Designing a minibinder for a bacterial quorum-quenching N-acyl-homoserine lactonase

Target sequence: MNSEIYIKGKPVSLTVLDYGLFKVHANGRVIGIVGFLIRTDRDETILVDTGFPAKYAYDIEASSAEDKLGSFGVVLSLTEENLPKAQLAKAGVAMDDVDLLVMTHTHIDHVGGIADFPGRPILMSAAERALEKPIYWSGLKPLDWPDREYMLVDGDVDLGPGLKVLAAPGHTIGQLALLVELPETGPVLLTGDAISRPAEIDERFDTADDPTAAIESADRLMRLAAEKGAMIIYGHSPEQWPQLKKSPEFYA

Starting binder: SDFDLILDTFANYIKYFIRRIESGKFSPEDRKAFEKAFKKAIKFIATMSPEDRELFIIKFIERLK

The two are predicted to dock like this:
């Protein structure tokens, strides 16, 4: 029962955060690493995802070697400007202003700053949190769960007026998406890695932890987005990335 | 820009549902969603100037290829 999960205000802005660039070796695609800042009319601040671990901003080569990331891909661009602190600061938000951290899943490019918000609750999937440790990728799990209050969701949850968390398993067991209703832009669906790019739907999600679940989740998200007339922000679309407004710009 | 993002989003809806029709997977739920997306697109287009409306339609057709 999720009666304790509660945001009181309506969203008034959505800021796309630029957490850097990553190149996937298997296909050569250069993808943007994304987070989101949501602010409400009750002065509530919600951060969605935290990028790569901060160490990557200081020594990409050494960090990649430590995490054995080089078999999967390479961080092309990531400096202090791409860390959550700097991205939030561009929007006039301090780290301590974050009221709720939402973790869509725990791959290395999303979970990296999970421990950097002491005293703040973390919302994430119950199924993902039930794992012994966060999984960076391919079974690599150097991180322990930080000692925090966890607001665990099972299925879809109305987090607040105009803000819905959607269960979209398949990429990982607990992948989440978000529907954010903005006053000028209208509804925006943040698919995260449930649909990283439009073409994944045709590729049948062969790299997902559970491709069958991923297909079902993607179909559900596409139908919902169409019903709502939602603008879709994909998880890692190279084509969409240059079109997105990024911090300090925002969607209202 | 919001114009291009909305254009790409709607084009992606249309391509998605066309592929489901062609593969025999177009469900009653798909039809309902498609109808709503189409109505929303018409409403969005109606808010544009005539010049922007013509540009949107031309670019939309290009993206369907």
């Amino acid at each position: 029962m999720n009666s304790e999960i509660y945001i009181k205000g309506k969203p008034v802005s959505l800021t796309v955060l630029d957490y850097g660039l990553f190149k996937v070796h298997a296909n050569g695609r250069v993808i943007g690493i994304v987070g989101f800042l949501i602010r409400t009319d009750r002065d509530e601040t919600i951060l969605v995802d935290t990028g790569f671990p901060a160490k990557y901003a200081y020594d990409i080569e050494a960090s990649s070697a430590e995490d054995k990331l080089g078999s999967f891909g390479v961080v092309l661009s990531l400096t202090e400007e791409n860390l959550p602190k700097a991205q939030l600061a561009k929007a006039g938000v301090a780290m301590d202003d974050v009221d709720l951290l939402v973790m869509t899943h725990t791959h290395i490019d999303h979970v990296g700053g999970i421990a950097d918000f002491p005293g703040r609750p973390i919302l994430m999937s119950a199924a993902e949190r039930a794992l012994e440790k966060p999984i960076y990728w391919s079974g690599l799990k150097p991180l322990d769960w930080p000692d925090r209050e966890y607001m665990l969701v099972d299925g879809d949850v109305d987090l607040g007026p105009g803000l819905k968390v959607l269960a979209a398993p398949g990429h990982t067991i607990g992948q989440l998406a978000l529907l954010v209703e903005l006053p000028e832009t209208g509804p925006v669906l943040l698919t995260g890695d449930a649909i990283s790019r439009p073409a994944e739907i045709d590729e049948r999600f062969d790299t997902a932890d559970d491709p069958t679940a991923a297909i079902e989740s993607a179909d559900r998200l596409m139908r919902l987005a169409a019903e709502k007339g939602a603008m879709i922000i994909y998880g890692h679309s190279p084509e969409q990335w240059p079109q997105l407004k990024k911090s300090p710009e925002f969607y209202a | 820009s919001d114009f291009d993002l909305i254009l790409d989003t709607f084009a992606n809806y249309i391509k998605y549902f066309i592929r489901r029709i062609e593969s025999g997977k177009f469900s009653p739920e798909d039809r309902k969603a498609f109808e709503k997306a189409f109505k929303k697109a018409i409403k969005f287009i109606a808010t544009m100037s005539p010049e922007d409306r013509e540009l949107f339609i031309i670019k939309f057709i290009e993206r369907l290829k």

None of these binders was made or assayed, so every structure and binding effect described here is a prediction.

1. What does D4S do in the binder's first helix, where D4 only grazes the target's Q243? Computed binding goes up, and this mutant becomes the incumbent, the best design so far and the base for further mutations. S4 is just as peripheral, but neighboring contacts shift: binder I6 meets target M231, binder D8 hydrogen-bonds to target Q240, and binder Y13 reaches target M222, while binder L5 leaves target Q243 and L244. The benefit may come from this resettling.

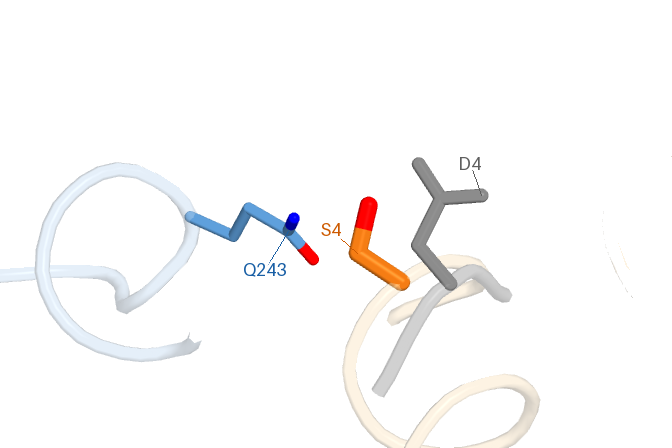
D4S beside target Q243, with the old side chain gray, the new one orange and target residues blue. Only one of the repeated predictions is pictured each time, with dashes for its possible hydrogen bonds; the text goes by what most predictions agree on, which may be fewer bonds.

2. Y16, in the first helix, lies against the target's I201 and M222 and hydrogen-bonds to its D219. How does Y16L fare? The mutation is computed to be strongly unfavorable, and no reliable bound arrangement emerges. Leucine is hydrophobic, but it probably lacks the reach and the hydroxyl that let tyrosine serve both nonpolar and acidic partners.

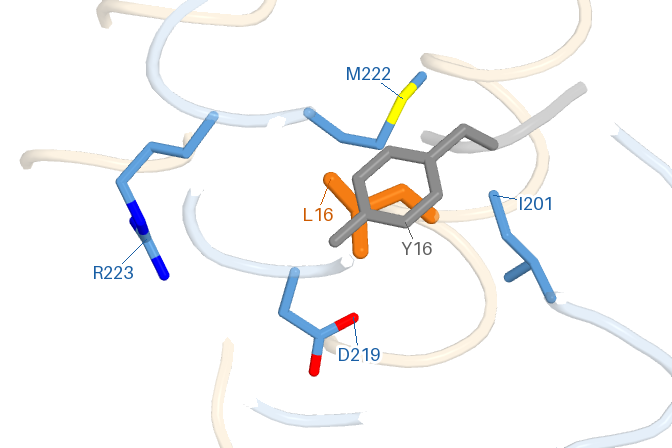
Y16L with target I201, D219, M222 and R223.

3. What follows from D8N, given the hydrogen bond between this first-helix aspartate and Q240 in a target loop? Computed binding goes down sharply. N8 bonds to the target's Q243 instead, and binder Y13 loses its hydrogen bond to the backbone of target A226. Since the shape hardly changes, the charge or hydrogen-bond accepting ability of the carboxylate seems to matter.

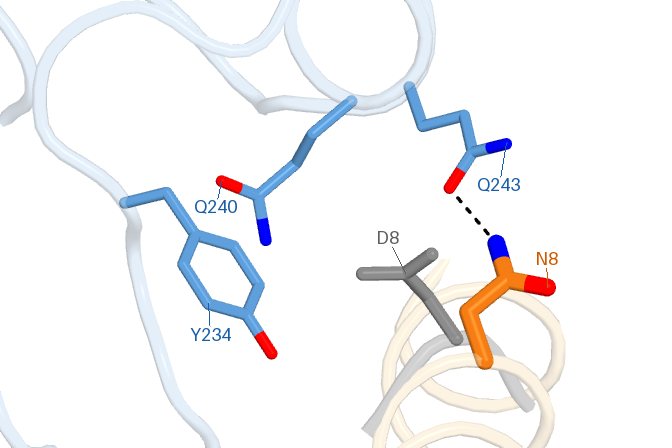
D8N with target Y234, Q240 and Q243.

4. In the binder's second helix, A33 rests against the target's helical R223, A226 and E227. What is the effect of A33D? It is computed to be very unfavorable, leaving the binder's placement uncertain. Aspartate likely crowds a close helix contact and brings negative charge near E227, whatever R223 might offer in return.

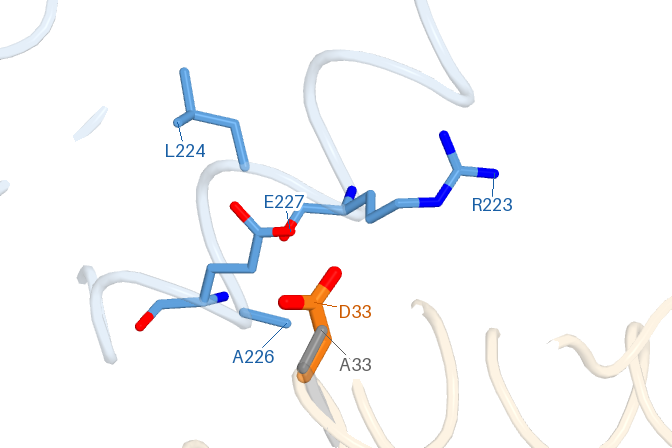
A33D, laid onto the incumbent's pose, with target R223, L224, A226 and E227.

5. T9, in the first helix, touches the target's strand residues M231 and I232 and hydrogen-bonds to the I232 backbone. What happens with T9W? Computed binding falls steeply, and the complex cannot be modelled with confidence. Tryptophan removes the hydroxyl and is probably too large to sit so close to the strand.

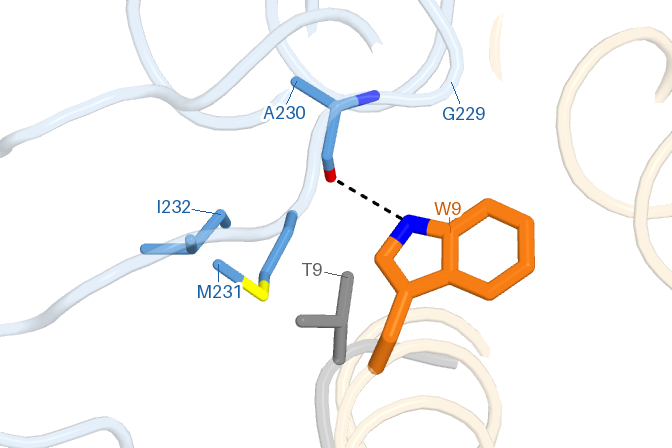
T9W with target G229, A230, M231 and I232.

6. How does the incumbent respond to D2G, near the binder's N-terminus, where D2 brushes the target's K245 and Y251? Computed binding goes down. G2 makes no persistent contact with the target. Losing a weak attraction to K245 could contribute, as could glycine's tendency to loosen a helix.

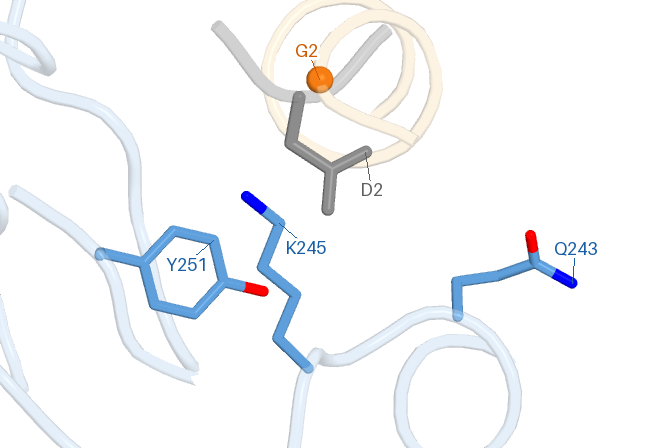
D2G with target Q243, K245 and Y251.

7. What if D8L puts a hydrophobic side chain in place of the aspartate bonded to the target's Q240? The change is computed to be unfavorable, though less severely than D8N. L8 leans against Q240, binder R63 gains a salt bridge with target E239, and binder Y13 again loses its bond to the target's A226 backbone. The new contacts apparently make up only part of what the carboxylate supplied.

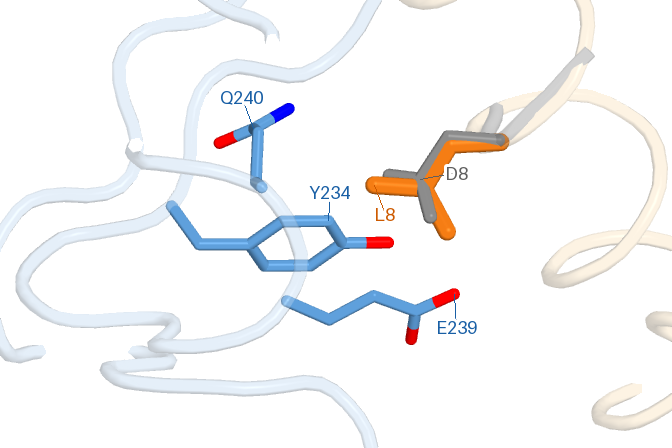
D8L with target Y234, E239 and Q240.

8. R20, in the first helix, forms a salt bridge with the target's D219 but also lies near its positively charged R223. Which way does R20E move the prediction? Computed binding goes far down. E20 now sits near the like-charged D219, and the bond from binder Y13 to the target's A226 backbone is lost. Trading a salt bridge for repulsion is the likely cost, which suggests that D219 is the more important neighbor.

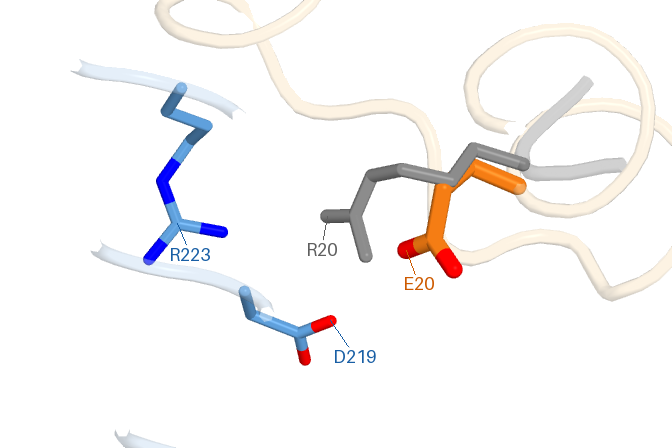
R20E with target D219 and R223.

9. What comes of L5Y, where the first-helix leucine nestles against the target's M231 and Y251? This mutation is computed to be highly unfavorable, and the mutant has no dependable docking position. The patch plausibly suits a compact aliphatic group better than a long, rigid ring with a polar tip.

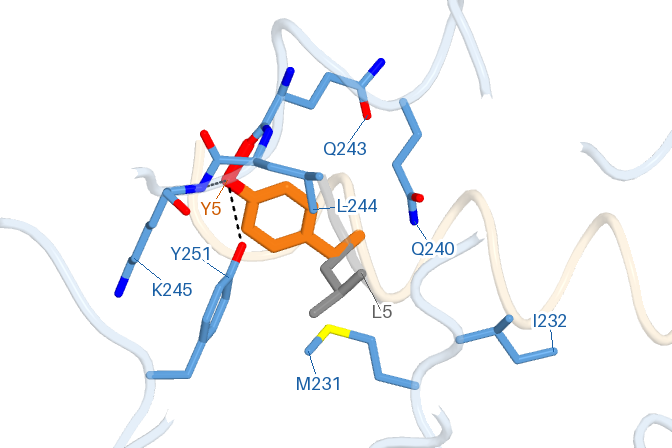
L5Y with target M231, Y251 and nearby residues, including Q243 and L244.

10. D30, in the second helix, makes a salt bridge with the target's R223. How does D30Q compare? Computed binding drops a long way, with no trustworthy model of the complex. Glutamine is polar but neutral, so the likely loss is the charge pairing, which may also offset the closeness of R223 to binder R20.

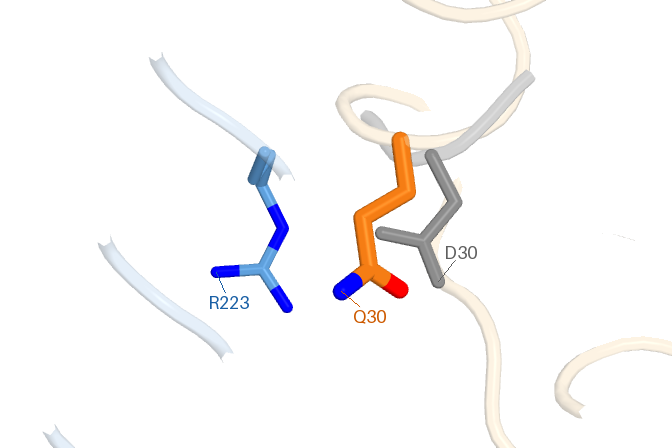
D30Q, laid onto the incumbent's pose, with target R223.

11. Y13, in the first helix, contacts the target's M222, A225, A226 and I232 and hydrogen-bonds to the backbone at A225, A226 and A230. What does Y13W bring? It is computed to be markedly unfavorable. W13 touches the target's A226 and G229, without the other nonpolar contacts or the backbone bonds. The larger ring probably cannot settle between the target's helix and strand.

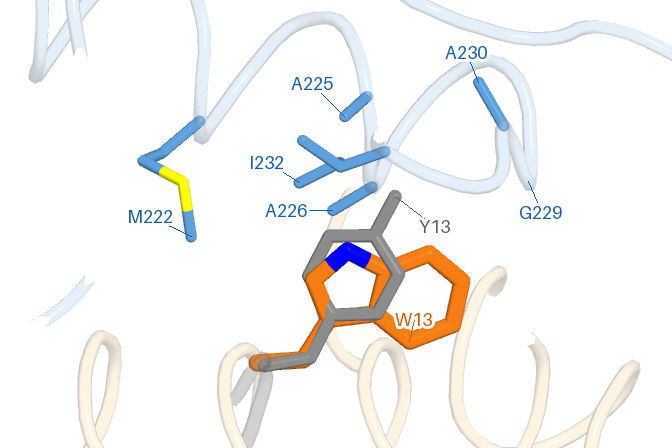
Y13W with target M222, A225, A226, G229, A230 and I232.

12. What happens when Y16A leaves just a methyl group where tyrosine met the target's I201, M222 and D219? Computed binding goes down heavily, and the binder's position is again unresolved. Together with Y16L, this suggests that the site needs the ring, the hydroxyl or both; these mutants cannot separate the two.

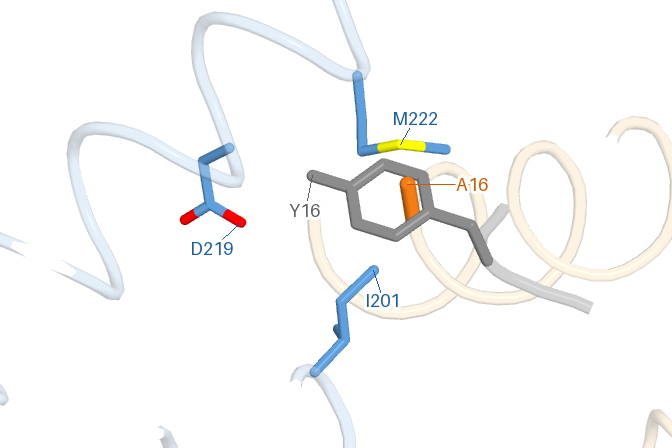
Y16A with target I201, D219 and M222.

13. Histidine can both donate and accept hydrogen bonds, so how does D8H do in place of the aspartate paired with the target's Q240? The mutant is computed to be much less favorable than the incumbent, and its binding mode is unclear. Asparagine, leucine and histidine all give up the negative charge, which points to a preference for the small carboxylate.

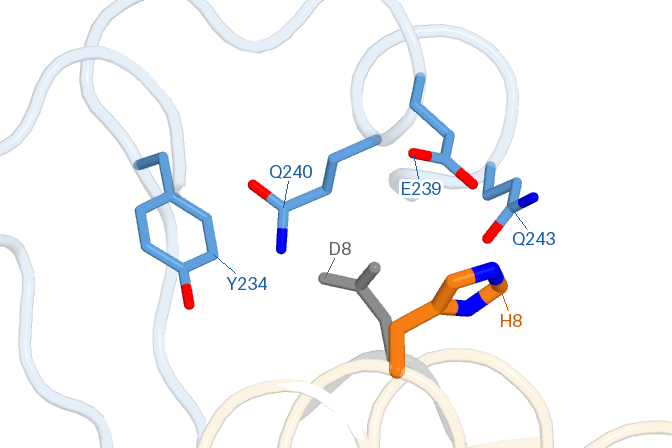
D8H with target Y234, E239, Q240 and Q243.

14. What is the result of Y13L, which replaces the tyrosine touching the target's M222, A225, A226 and I232 and bonding to its backbone? Computed binding goes up, making this the new incumbent. L13 keeps nonpolar contact with the target's A226 and I232 and has no backbone bonds, which are evidently dispensable. Set beside Y13W, the result suggests that fit matters most, with a smaller side chain seating more easily.

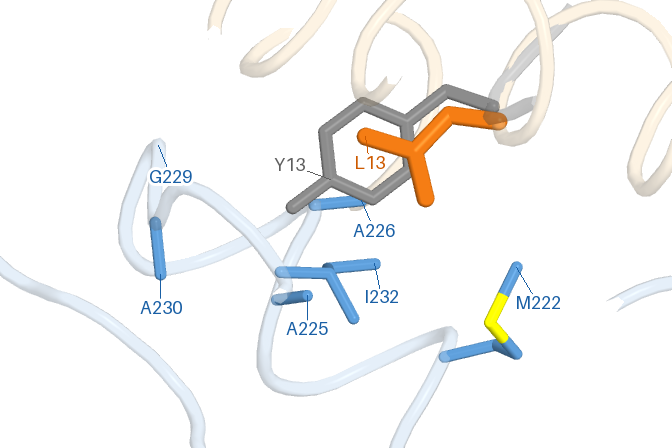
Y13L with target M222, A225, A226, G229, A230 and I232.

15. What does T9S do by removing a methyl group from the residue that touches the target's M231 and I232 and bonds to the I232 backbone? It is computed to be unfavorable. S9 retains the bond and the M231 contact but loses its packing against I232. Elsewhere, binder D2, S4 and L13 gain contacts with target K245, Q243 and A225, respectively, while binder K40 loses a bond to the target's G229 backbone. Threonine's methyl probably fills a small space that serine leaves empty.

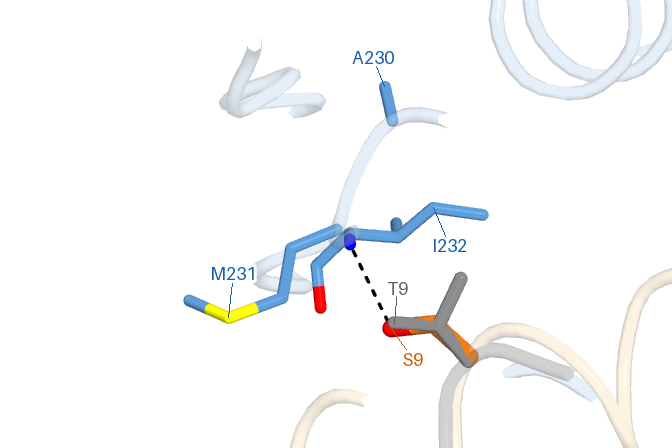
T9S with target A230, M231 and I232.

16. A37, in the second helix, sits against the target's A226. How does A37D turn out? Computed binding goes down. D37 still touches A226, so the likely penalty is placing a charged, water-seeking group against a nonpolar one.

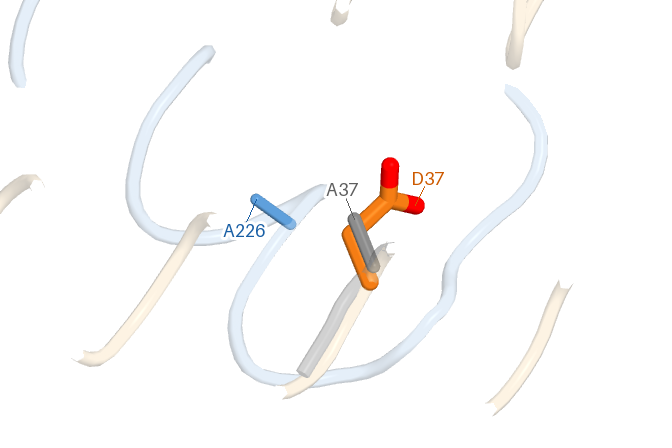
A37D with target A226.

17. F60, in the third helix, has no lasting contact with the target. What difference, if any, does F60M make? The mutation is computed to be favorable and is carried into the incumbent. M60 also stays clear of the target, although distant binder D2 gains a hydrogen bond to target T185. The contacts do not really explain the improvement; altered packing among the binder's own helices is one possibility.

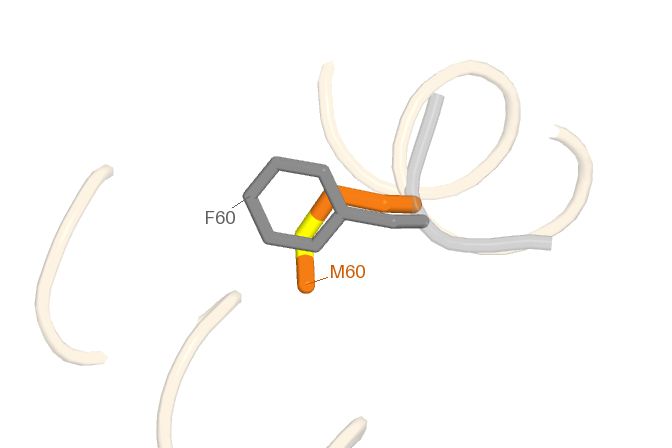
F60M, with no target residue close enough to be drawn.

18. R19, in the first helix, lies against the target's D202 and forms a salt bridge with it. What does R19K change? Computed binding stays about level, and the incumbent keeps its arginine. K19 preserves both the contact and the salt bridge, suggesting that either long, positive side chain will serve.

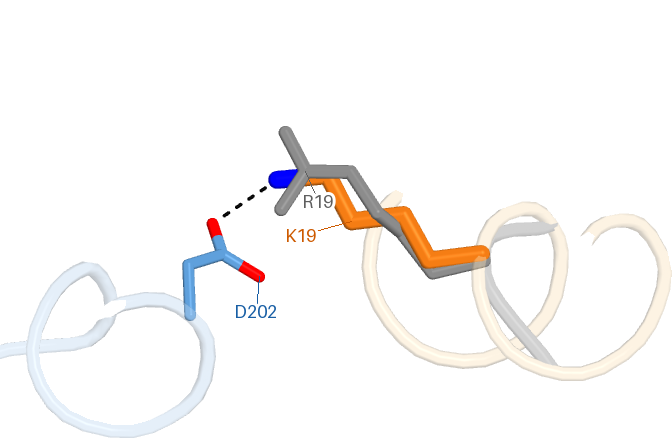
R19K with target D202.

The best design carries D4S, Y13L and F60M. Its computed binding is far above that of the starting binder, and its interface is modelled with confidence.

Final binder: SDFSLILDTFANLIKYFIRRIESGKFSPEDRKAFEKAFKKAIKFIATMSPEDRELFIIKMIERLK

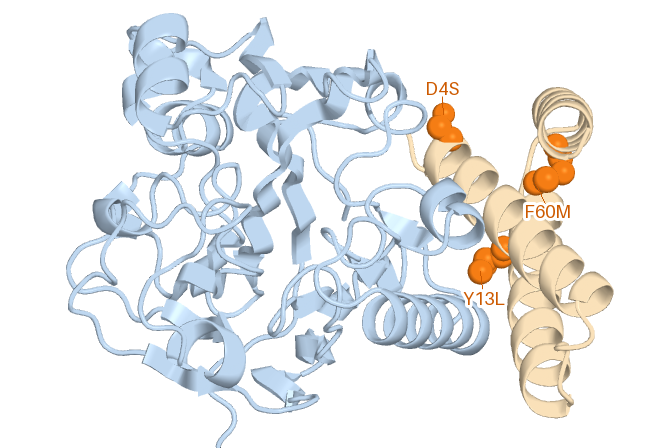
The final complex, with the target pale blue, the binder pale orange and the side chains that differ from the start as orange spheres.

The predictions favor a first helix with closely fitted side chains. On the binder, that means leucine at 5 against the target's M231 and Y251, threonine at 9 against its M231 and I232, leucine at 13 against its A226, and tyrosine at 16 spanning its I201, M222 and D219. Binder N12 and F17 also contact the target but were never varied. In the second helix, the alanines at 33 and 37 suit the close approach to the target's A226.

Around this core, the predictions favor aspartate at binder position 8 for target Q240, arginine or lysine at 19 for target D202, and arginine at 20 for target D219. Aspartate is also preferred at 2, near target K245, and at 30, although its salt bridge to target R223 is not seen in the final model. Serine at 4 and methionine at 60 seem to help indirectly.

The predictions weigh against bulkier aromatics at binder positions 5, 9 and 13, smaller side chains at 9 and 16, acids at 20, 33 and 37, and neutral replacements for the aspartates at 2, 8 and 30.